# Mutations in a minibinder against trafficking protein particle complex subunit 6B

The target was human trafficking protein particle complex subunit 6B.

Target sequence: MADEALFLLLHNEMVSGVYKSAEQGEVENGRCITKLENMGFRVGQGLIERFTKDTARFKDELDIMKFICKDFWTTVFKKQIDNLRTNHQGIYVLQDNKFRLLTQMSAGKQYLEHASKYLAFTCGLIRGGLSNLGIKSIVTAEVSSMPACKFQVMIQKL

Starting binder sequence: GKAIEIAILRMIKQILKDVVREAIEEDPDDEEAKKLLKEIEKIGDDDPDSLFKAAKKGFKNAKKKKNKRIGREFLFVILKILMFKAYVPIVN

All structures and outcomes were computed from models of the binding interface rather than measured.

## Ile15 to Met and Phe76 to Leu

In the starting binder, Ile15 on helix 1 touched target Asp3 and Leu6, while Phe76 on helix 4 lay against target Asp3, Glu4, Phe7, Val76 and Lys78. Mutating them to Met and Leu made the binder slightly superior in predicted binding.

Met15 kept only target Asp3, and Leu76 touched target Asp3, Thr75 and Lys78. These sparser contacts did not explain the gain. This design became the parent, the base for further mutations.

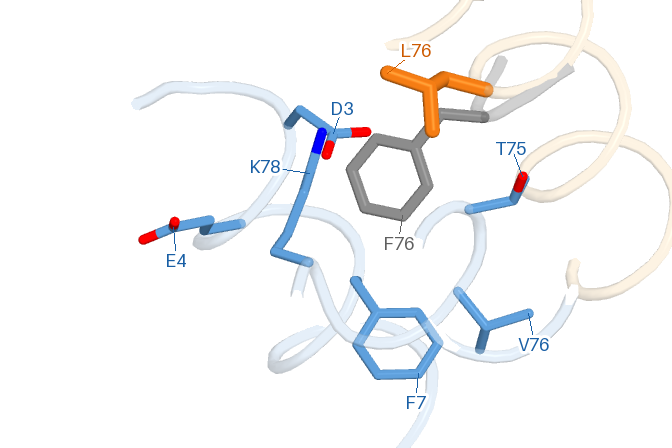
Phe76 to Leu, with the old side chain gray, the new one orange, and target Asp3, Glu4, Phe7, Thr75, Val76 and Lys78 blue. Here and below, any dashes link polar atoms that lie close in one sampled model; the discussion ignores those that don't recur across predictions.

## Lys56 to Tyr, Leu82 to Tyr and Met83 to Leu

Binder Lys56 on helix 3 rested against the similarly charged target Arg50. On helix 4, Leu82 covered target Val43, Gly46 and Leu47, and Met83 reached among target Phe7, Leu10, His11, Met14, Val43 and Phe121. Predicted affinity for the triple mutant fell sharply, and the parent was kept.

Tyr56 and Tyr82 formed hydrogen bonds to target Lys53 and Arg50, respectively, but Tyr82 lost target Leu47, and Leu83 lost target His11 and Val43. Poorer filling of this largely nonpolar surface may have outweighed the new bonds.

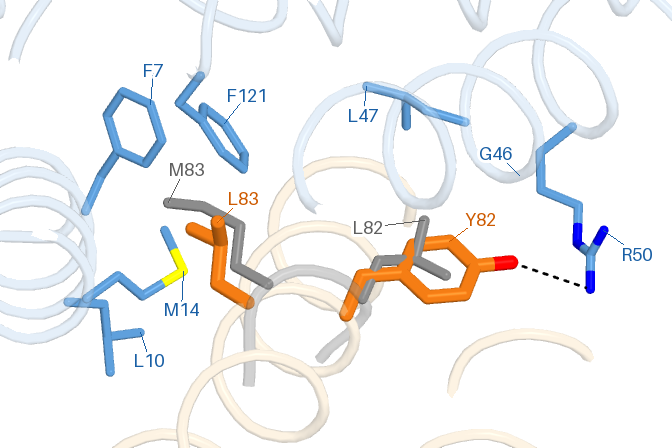
Met83 to Leu and Leu82 to Tyr, with target Phe7, Leu10, Met14, Leu47 and Arg50.

## Arg72 to Gln and Met83 to Glu

Binder Arg72 on helix 4 only grazed target Thr75, whereas Met83 filled the pocket around target Phe7, Met14 and Phe121. With Gln and Glu in their places, the model indicated severely impaired binding, and both were dropped.

The binder could not be placed reliably, so its new contacts were unknown. The likelier cause was Glu83, because burying a carboxylate among nonpolar side chains strips away its water without compensation.

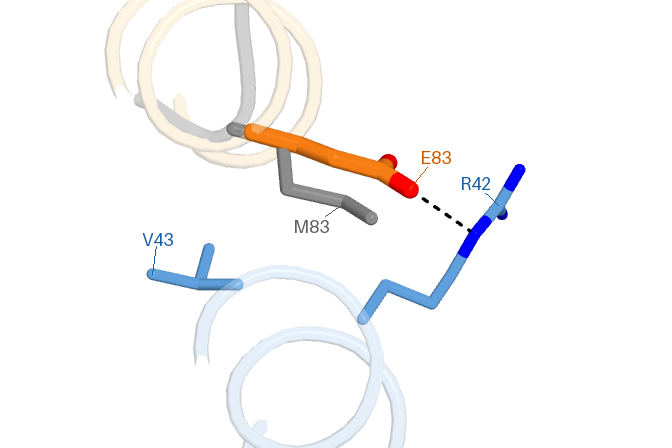
Met83 to Glu near target Arg42 and Val43, with the parent overlaid on the new pose.

## Leu76 to Asp and Tyr87 to Asn

On binder helix 4, Leu76 touched target Asp3, Thr75 and Lys78, and Tyr87 lay over target Glu13 and Met14, hydrogen bonding to the glutamate. Introducing Asp and Asn was predicted to make the binder far inferior to the parent, which was retained.

No trustworthy arrangement of the complex emerged. Asp76 may have been repelled by target Asp3, and Asn87 was probably too short to replace the ring, but the two effects were not separated.

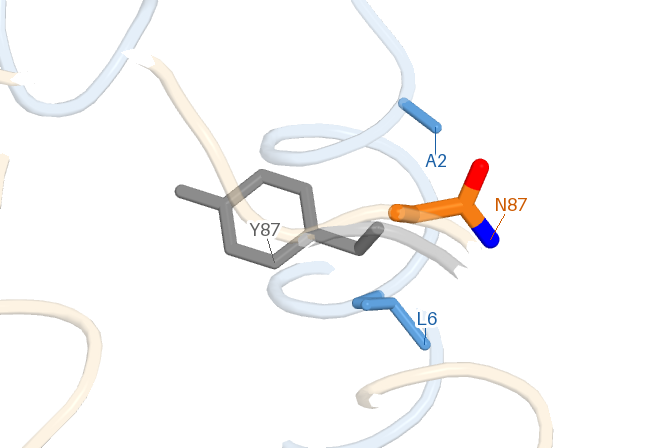
Tyr87 to Asn near target Ala2 and Leu6, with the parent overlaid on the new pose.

## Ile8 to Lys and Lys63 to Tyr

Binder Ile8 on helix 1 leaned on target Leu9 and Leu10, and Lys63 on helix 3 formed a salt bridge with target Asp54. Predicted affinity dropped steeply with Lys8 and Tyr63, so neither was kept.

The binder's position was too uncertain for contacts to be read. Placing a charge against two leucines and removing an ion pair could each have contributed.

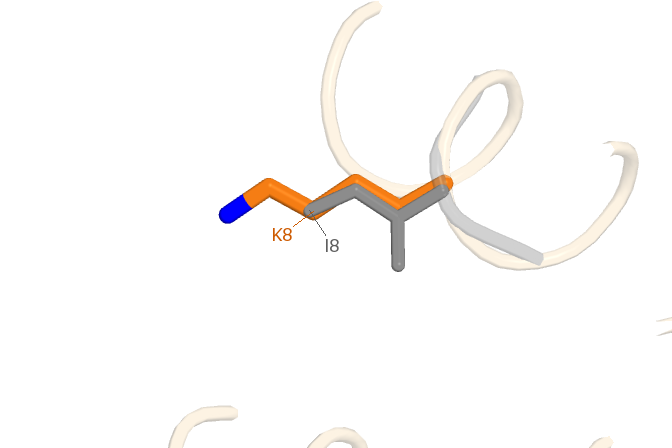
Ile8 to Lys, with the parent overlaid on the new pose and no target residue near enough to draw.

## Leu79 to Phe and Lys80 to Leu

In the middle of binder helix 4, Leu79 fitted against target Phe7, Leu47 and Val76. Lys80 ran along target Leu6, Phe7 and Leu10 and paired with target Asp3. Modelling Phe79 with Leu80 gave greatly impaired binding, and the parent stood.

The binder docked differently, with Phe79 on target Glu13 and Gly17 and Leu80 on target Met14. The shift suggested that a rigid ring fitted poorly in the space Leu79 had occupied, although that mutation was not tested alone.

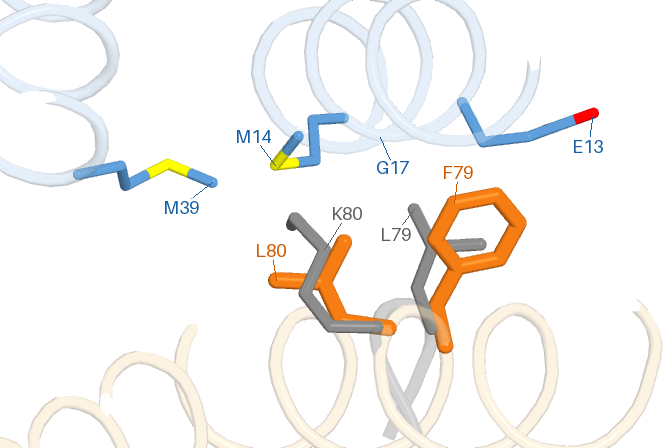
Leu79 to Phe and Lys80 to Leu near target Glu13, Met14, Gly17 and Met39, with the parent overlaid on the new pose.

## Phe59 to Trp and Arg72 to Ser

Binder Phe59 on helix 3 lay against target Arg50, and Arg72 brushed target Thr75. Changing them to Trp and Ser left the design inferior to the parent in expected binding, and it was set aside.

Trp59 still met target Arg50, while Ser72 made no consistent contact. The larger ring found no additional partner, but the contacts offered no clear reason for the decline.

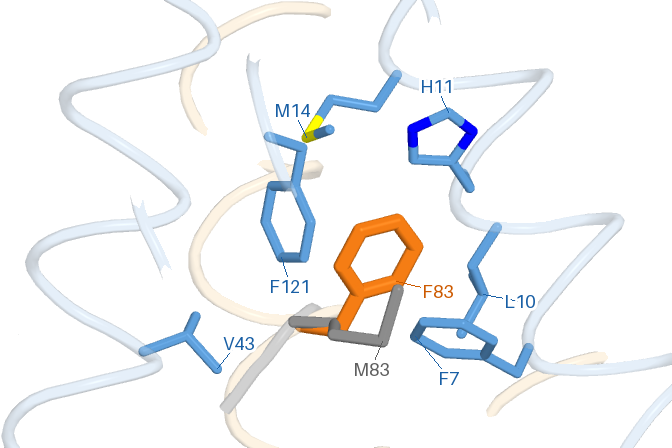
Phe59 to Trp and Arg72 to Ser, with target Arg50, Thr74, Thr75 and Lys78.

## Met83 to Phe and Ile90 to Tyr

Binder Met83 occupied the pocket around target Phe7 and Phe121, and Ile90, at the end of helix 4, touched target Val18 and Met39. Predicted affinity with Phe83 and Tyr90 fell far below that of the parent, which was kept.

No dependable binding mode was found. Aromatic rings may have been too bulky for one or both sites.

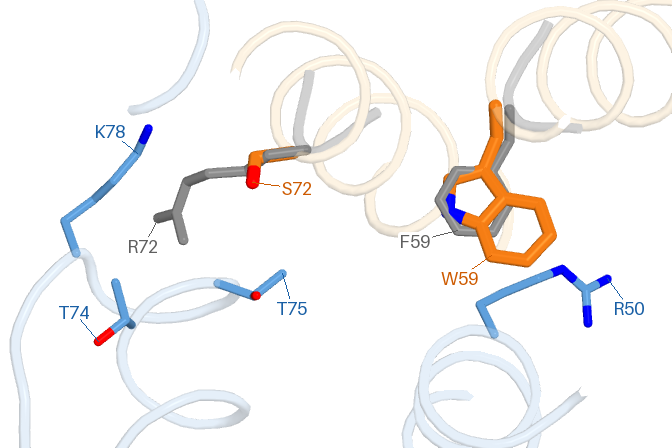
Met83 to Phe, with target Phe7, Leu10, His11, Met14, Val43 and Phe121.

## Lys56 to Glu and Ala86 to Glu

Binder Lys56 held its positive charge close to target Arg50, and Ala86 on helix 4 touched only target Met39. With glutamate at both positions, the model indicated improved binding, and this design became the parent.

Glu56 formed a salt bridge with target Arg50. Glu86 kept the contact with target Met39 and added a salt bridge to target Arg42. Complementing the arginines probably explained the gain, though each mutation's share was unknown.

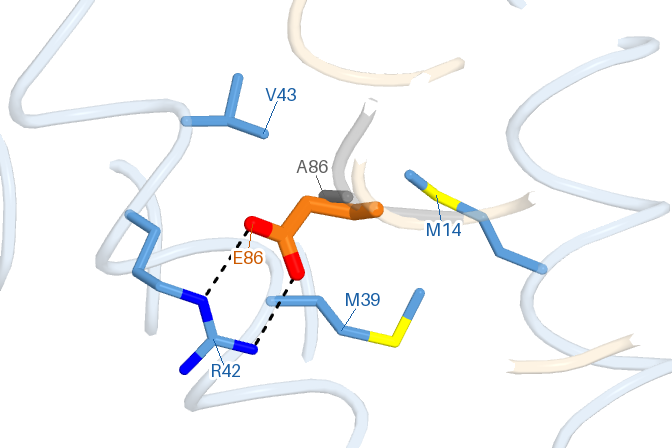
Ala86 to Glu, with target Met14, Met39, Arg42 and Val43.

## Leu82 to Val and Tyr87 to Val

Binder Leu82 spanned target Val43, Gly46 and Leu47, while Tyr87 touched target Met14 and hydrogen bonded to target Glu13. Valine at both sites made predicted binding inferior to the parent's, and neither mutation was carried forward.

Val82 reached only target Val43. Val87 still touched target Glu13 and Met14 but lacked a hydroxyl for the hydrogen bond. The shorter side chains seemingly had too little reach.

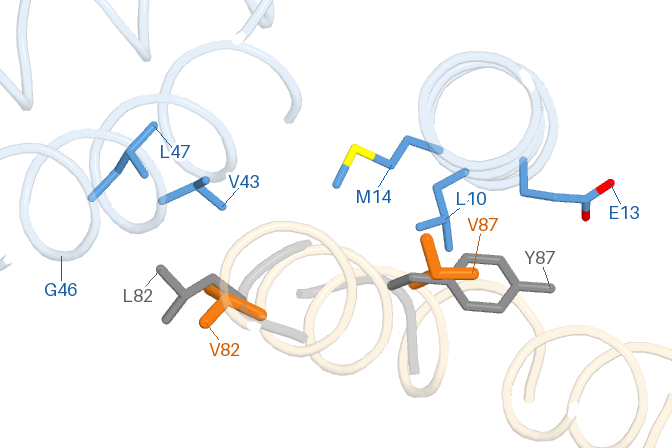
Tyr87 to Val and Leu82 to Val, with target Glu13, Met14, Val43, Gly46 and Leu47.

## Glu56 to Ser and Phe59 to Glu

Both binder residues engaged target Arg50, Glu56 through its charge and Phe59 through its ring. Predicted affinity for the design with Ser56 and Glu59 stayed about the same, and the parent remained.

Ser56 hydrogen bonded to target Arg50, and Glu59 took over the salt bridge. The arginine could apparently accept an acidic partner from either turn of the helix.

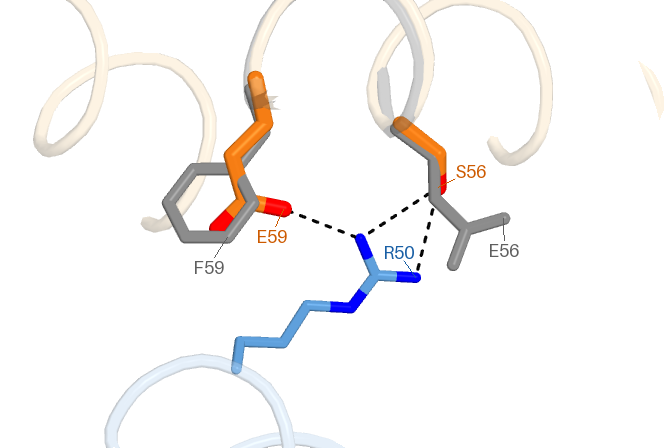
Phe59 to Glu and Glu56 to Ser, with target Arg50.

## Met15 to Gln, Leu76 to Phe and Ile90 to Leu

In the parent, Met15 touched target Asp3, Leu76 touched target Asp3 and Thr75, and Ile90 met target Gly17, Val18, Lys35 and Met39. Modelling Gln15, Phe76 and Leu90 together gave slightly improved binding, and this design became the parent.

Gln15 hydrogen bonded to the backbone of target Ala2 and lay against target Asp3 and Leu6. Phe76 regained its broad starting contacts, and Leu90 settled on target Met14, Gly17 and Val18. Any of these might have helped. Since the opposite exchange at position 76 had also accompanied a slight gain, the ring could not be given the credit.

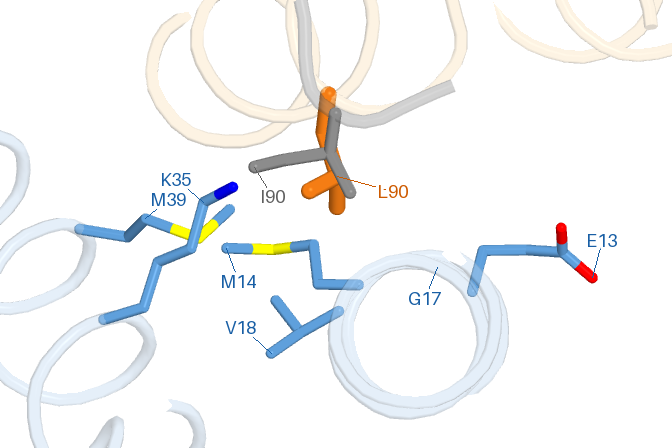
Ile90 to Leu, with target Met14, Gly17, Val18, Lys35 and Met39.

## Lys53 to Glu, Lys80 to Leu and Phe84 to Tyr

The binder's own Lys53, on helix 3, had no lasting contact with the target. On helix 4, Lys80 lay along target Leu6, Phe7 and Leu10, and Phe84 grazed target Leu10. The three mutations left predicted binding on par with the parent's and were not adopted.

Glu53 and Tyr84 remained peripheral, and Leu80 touched target Leu6 and Phe7. Lys80 had probably contributed through its hydrocarbon stem, which leucine could imitate.

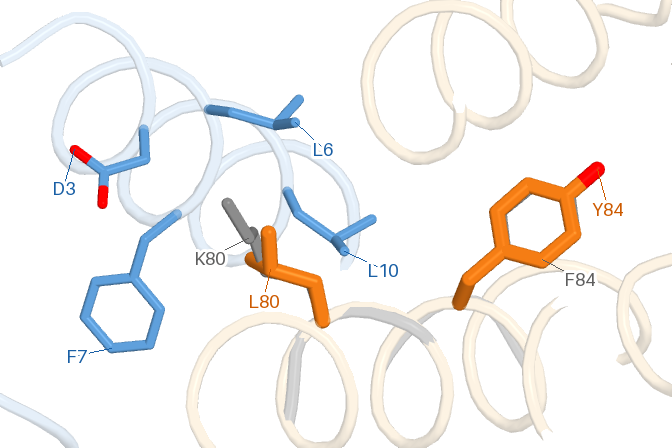
Lys80 to Leu and Phe84 to Tyr, with target Asp3, Leu6, Phe7 and Leu10.

## Met11 to Leu, Gln15 to Ile and Phe84 to Ile

On binder helix 1, Met11 and Gln15 both touched target Leu6, and Gln15 also bonded to the backbone of target Ala2. Phe84 skimmed target Leu10. Predicted affinity was essentially unchanged by the three mutations, so the parent was kept.

Leu11 and Ile15 preserved the packing against target Leu6, and Ile84 stayed marginal. The backbone hydrogen bond vanished without evident cost, suggesting that it mattered little.

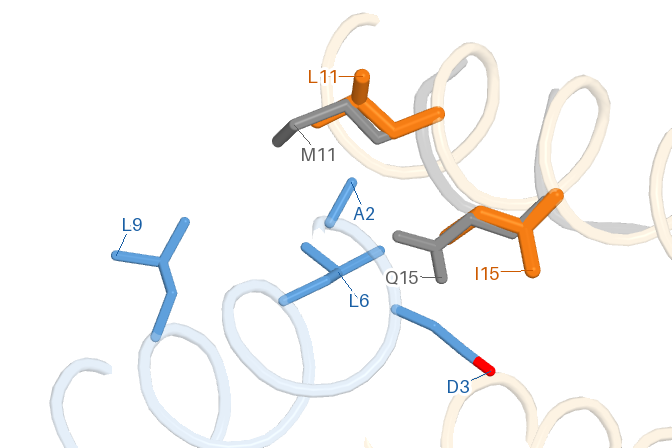
Gln15 to Ile and Met11 to Leu, with target Ala2, Asp3, Leu6 and Leu9.

## Lys60 to Glu, Glu73 to Gln and Phe84 to Tyr

Binder Lys60 on helix 3 sat near target Lys53. Glu73 on helix 4 paired with target Lys78 but also approached target Asp3, and Phe84 lightly touched target Leu10. The model indicated practically unaltered binding for the triple mutant, and the parent stood.

Glu60 traded one like-charged neighbor for another, target Asp54. Gln73 gave up both an attraction and a repulsion, and Tyr84 stayed at the margin. The electrostatic changes may have cancelled.

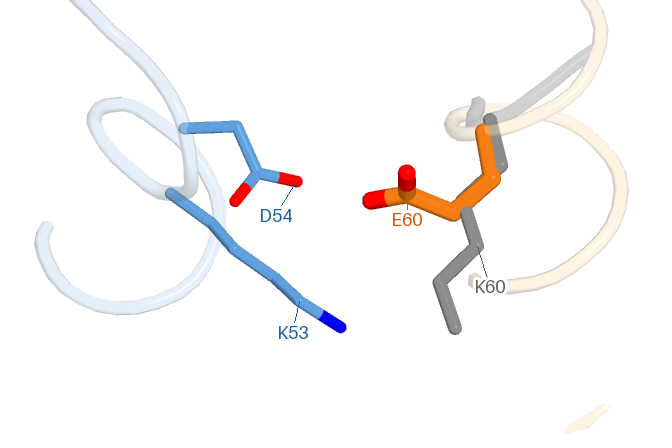
Lys60 to Glu, with target Lys53 and Asp54.

## Leu75 to Glu and Met83 to Leu

Binder Leu75 on helix 4 nestled among target Leu47, Arg50, Phe51 and Thr75, and Met83 filled the pocket that included target His11. Glu75 with Leu83 made the design far inferior to the parent in computed binding, and it was discarded.

Glu75 retained only target Phe51, and Leu83 again failed to reach target His11. Both a charge on a mostly nonpolar patch and a shorter, branched residue in the pocket were plausible causes.

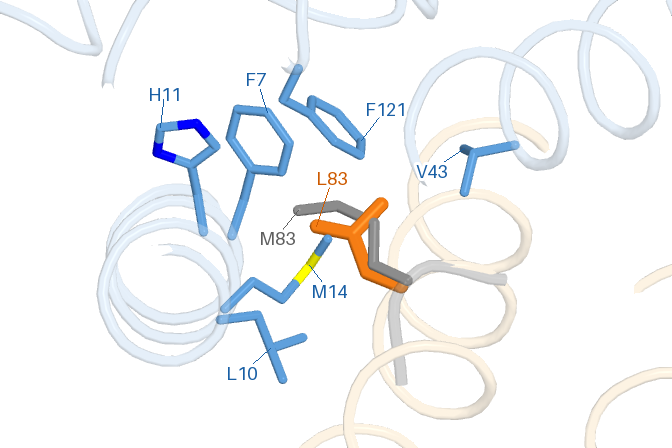
Met83 to Leu, with target Phe7, Leu10, His11, Met14, Val43 and Phe121.

## Leu75 to Phe and Leu79 to Trp

Binder Leu75 touched target Leu47, Arg50, Phe51 and Thr75, and Leu79, one turn along, touched target Phe7, Leu47 and Val76. Predicted affinity went down with the aromatic pair, so the leucines stayed.

Phe75 and Trp79 met the same partners, while binder Gln15 lost its packing on target Asp3 and Leu6. The added bulk may have disturbed the binder's seating, consistent with the earlier design containing Phe79.

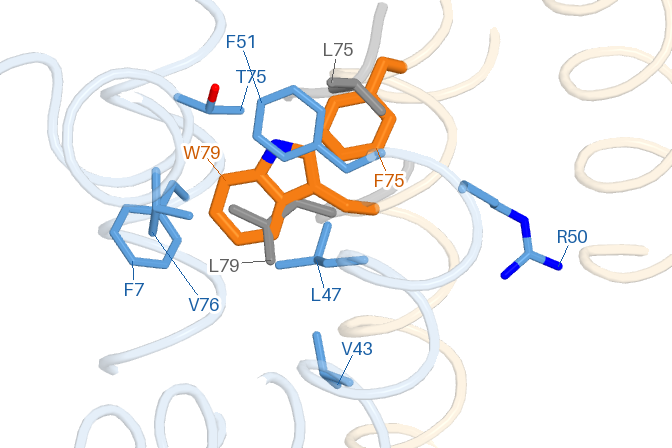
Leu75 to Phe and Leu79 to Trp, with target Phe7, Leu47, Arg50, Phe51, Thr75 and Val76.

## Arg72 to Gln and Leu90 to Val

Toward opposite ends of binder helix 4, Arg72 rested on target Thr74, and Leu90 on target Met14, Gly17 and Val18. Modelling Gln72 with Val90 gave roughly unaltered binding, and the parent was retained.

Gln72 made only glancing contacts, while Val90 exchanged target Met14 for target Met39. Position 90 seemed to accommodate aliphatic side chains of differing shape.

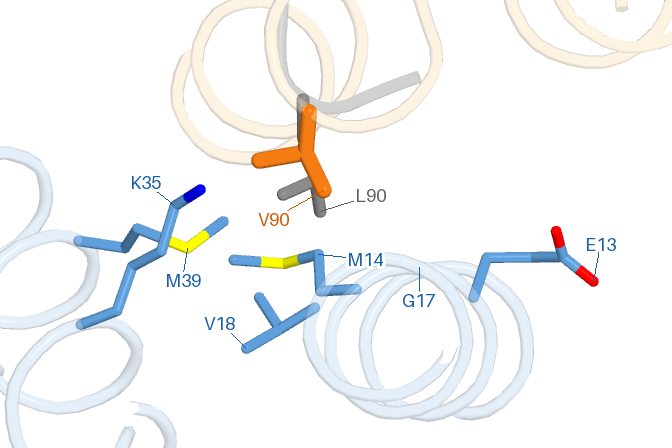
Leu90 to Val, with target Met14, Gly17, Val18 and Met39.

## Lys80 to Leu and Tyr87 to Trp

Binder Lys80 lay along target Leu6, Phe7 and Leu10, and Tyr87 hydrogen bonded to target Glu13. With Leu80 and Trp87, the binder was predicted to be on par with the parent, which was kept.

Leu80 held the same partners as the lysine. Trp87 lacked the hydrogen bond but covered target Glu13 and Met14, so its broad ring may have made up the difference.

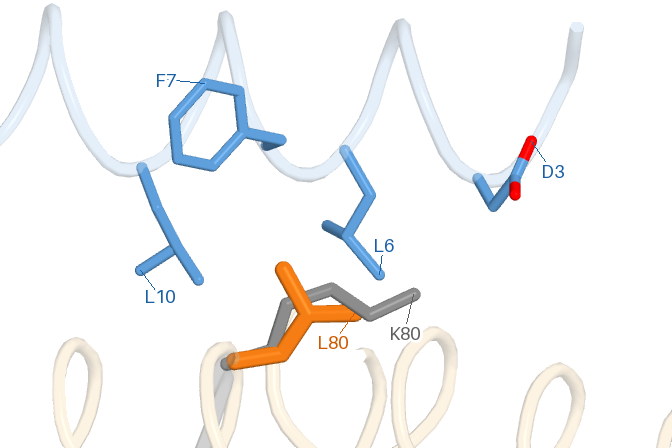
Lys80 to Leu, with target Asp3, Leu6, Phe7 and Leu10.

## The design with Ile15 to Gln, Lys56 to Glu, Ala86 to Glu and Ile90 to Leu

The best design differed from the start by these four mutations, position 76 having returned to Phe. Its predicted binding was far better than the starting binder's, and its interface was modelled with confidence.

Final binder sequence: GKAIEIAILRMIKQQLKDVVREAIEEDPDDEEAKKLLKEIEKIGDDDPDSLFKAAEKGFKNAKKKKNKRIGREFLFVILKILMFKEYVPLVN

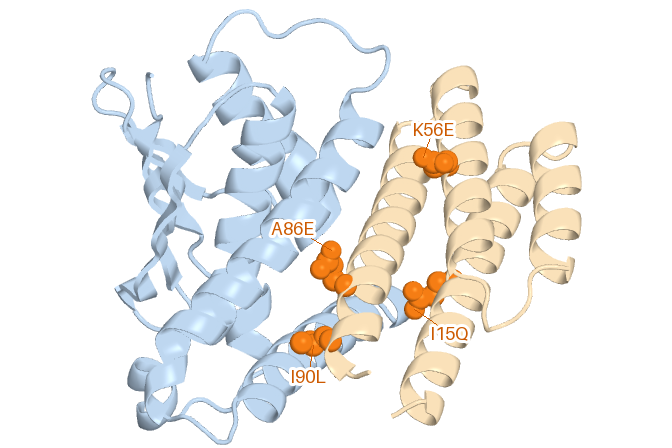
The final complex, with the target pale blue, the binder pale orange and the side chains that differ from the start as orange spheres.

## What the target wants from a binder

The predictions favored a nonpolar face on binder helix 4, with leucines at 75, 79 and 82 around target Leu47 and a flexible Met83 in the pocket by target Phe7, His11 and Phe121. Beside this core, they favored acidic partners for the target's arginines: Glu86 for target Arg42, and Glu56, or alternatively Glu59, for target Arg50.

Elsewhere on the binder, they accepted Phe or Leu at 76, Lys or Leu at 80, Tyr or Trp at 87, and Leu, Ile or Val at 90. Nonpolar residues at 8, 11 and 12 covered target Leu6 and Leu10, while positions 15 and 84 were permissive.

Because mutations always came in groups, the liabilities were inferred. The predictions argued against charges at binder positions 8, 75, 76 and 83, aromatic bulk at 75, 79, 82, 83 and 90, and shorter side chains at 82, 83 and 87.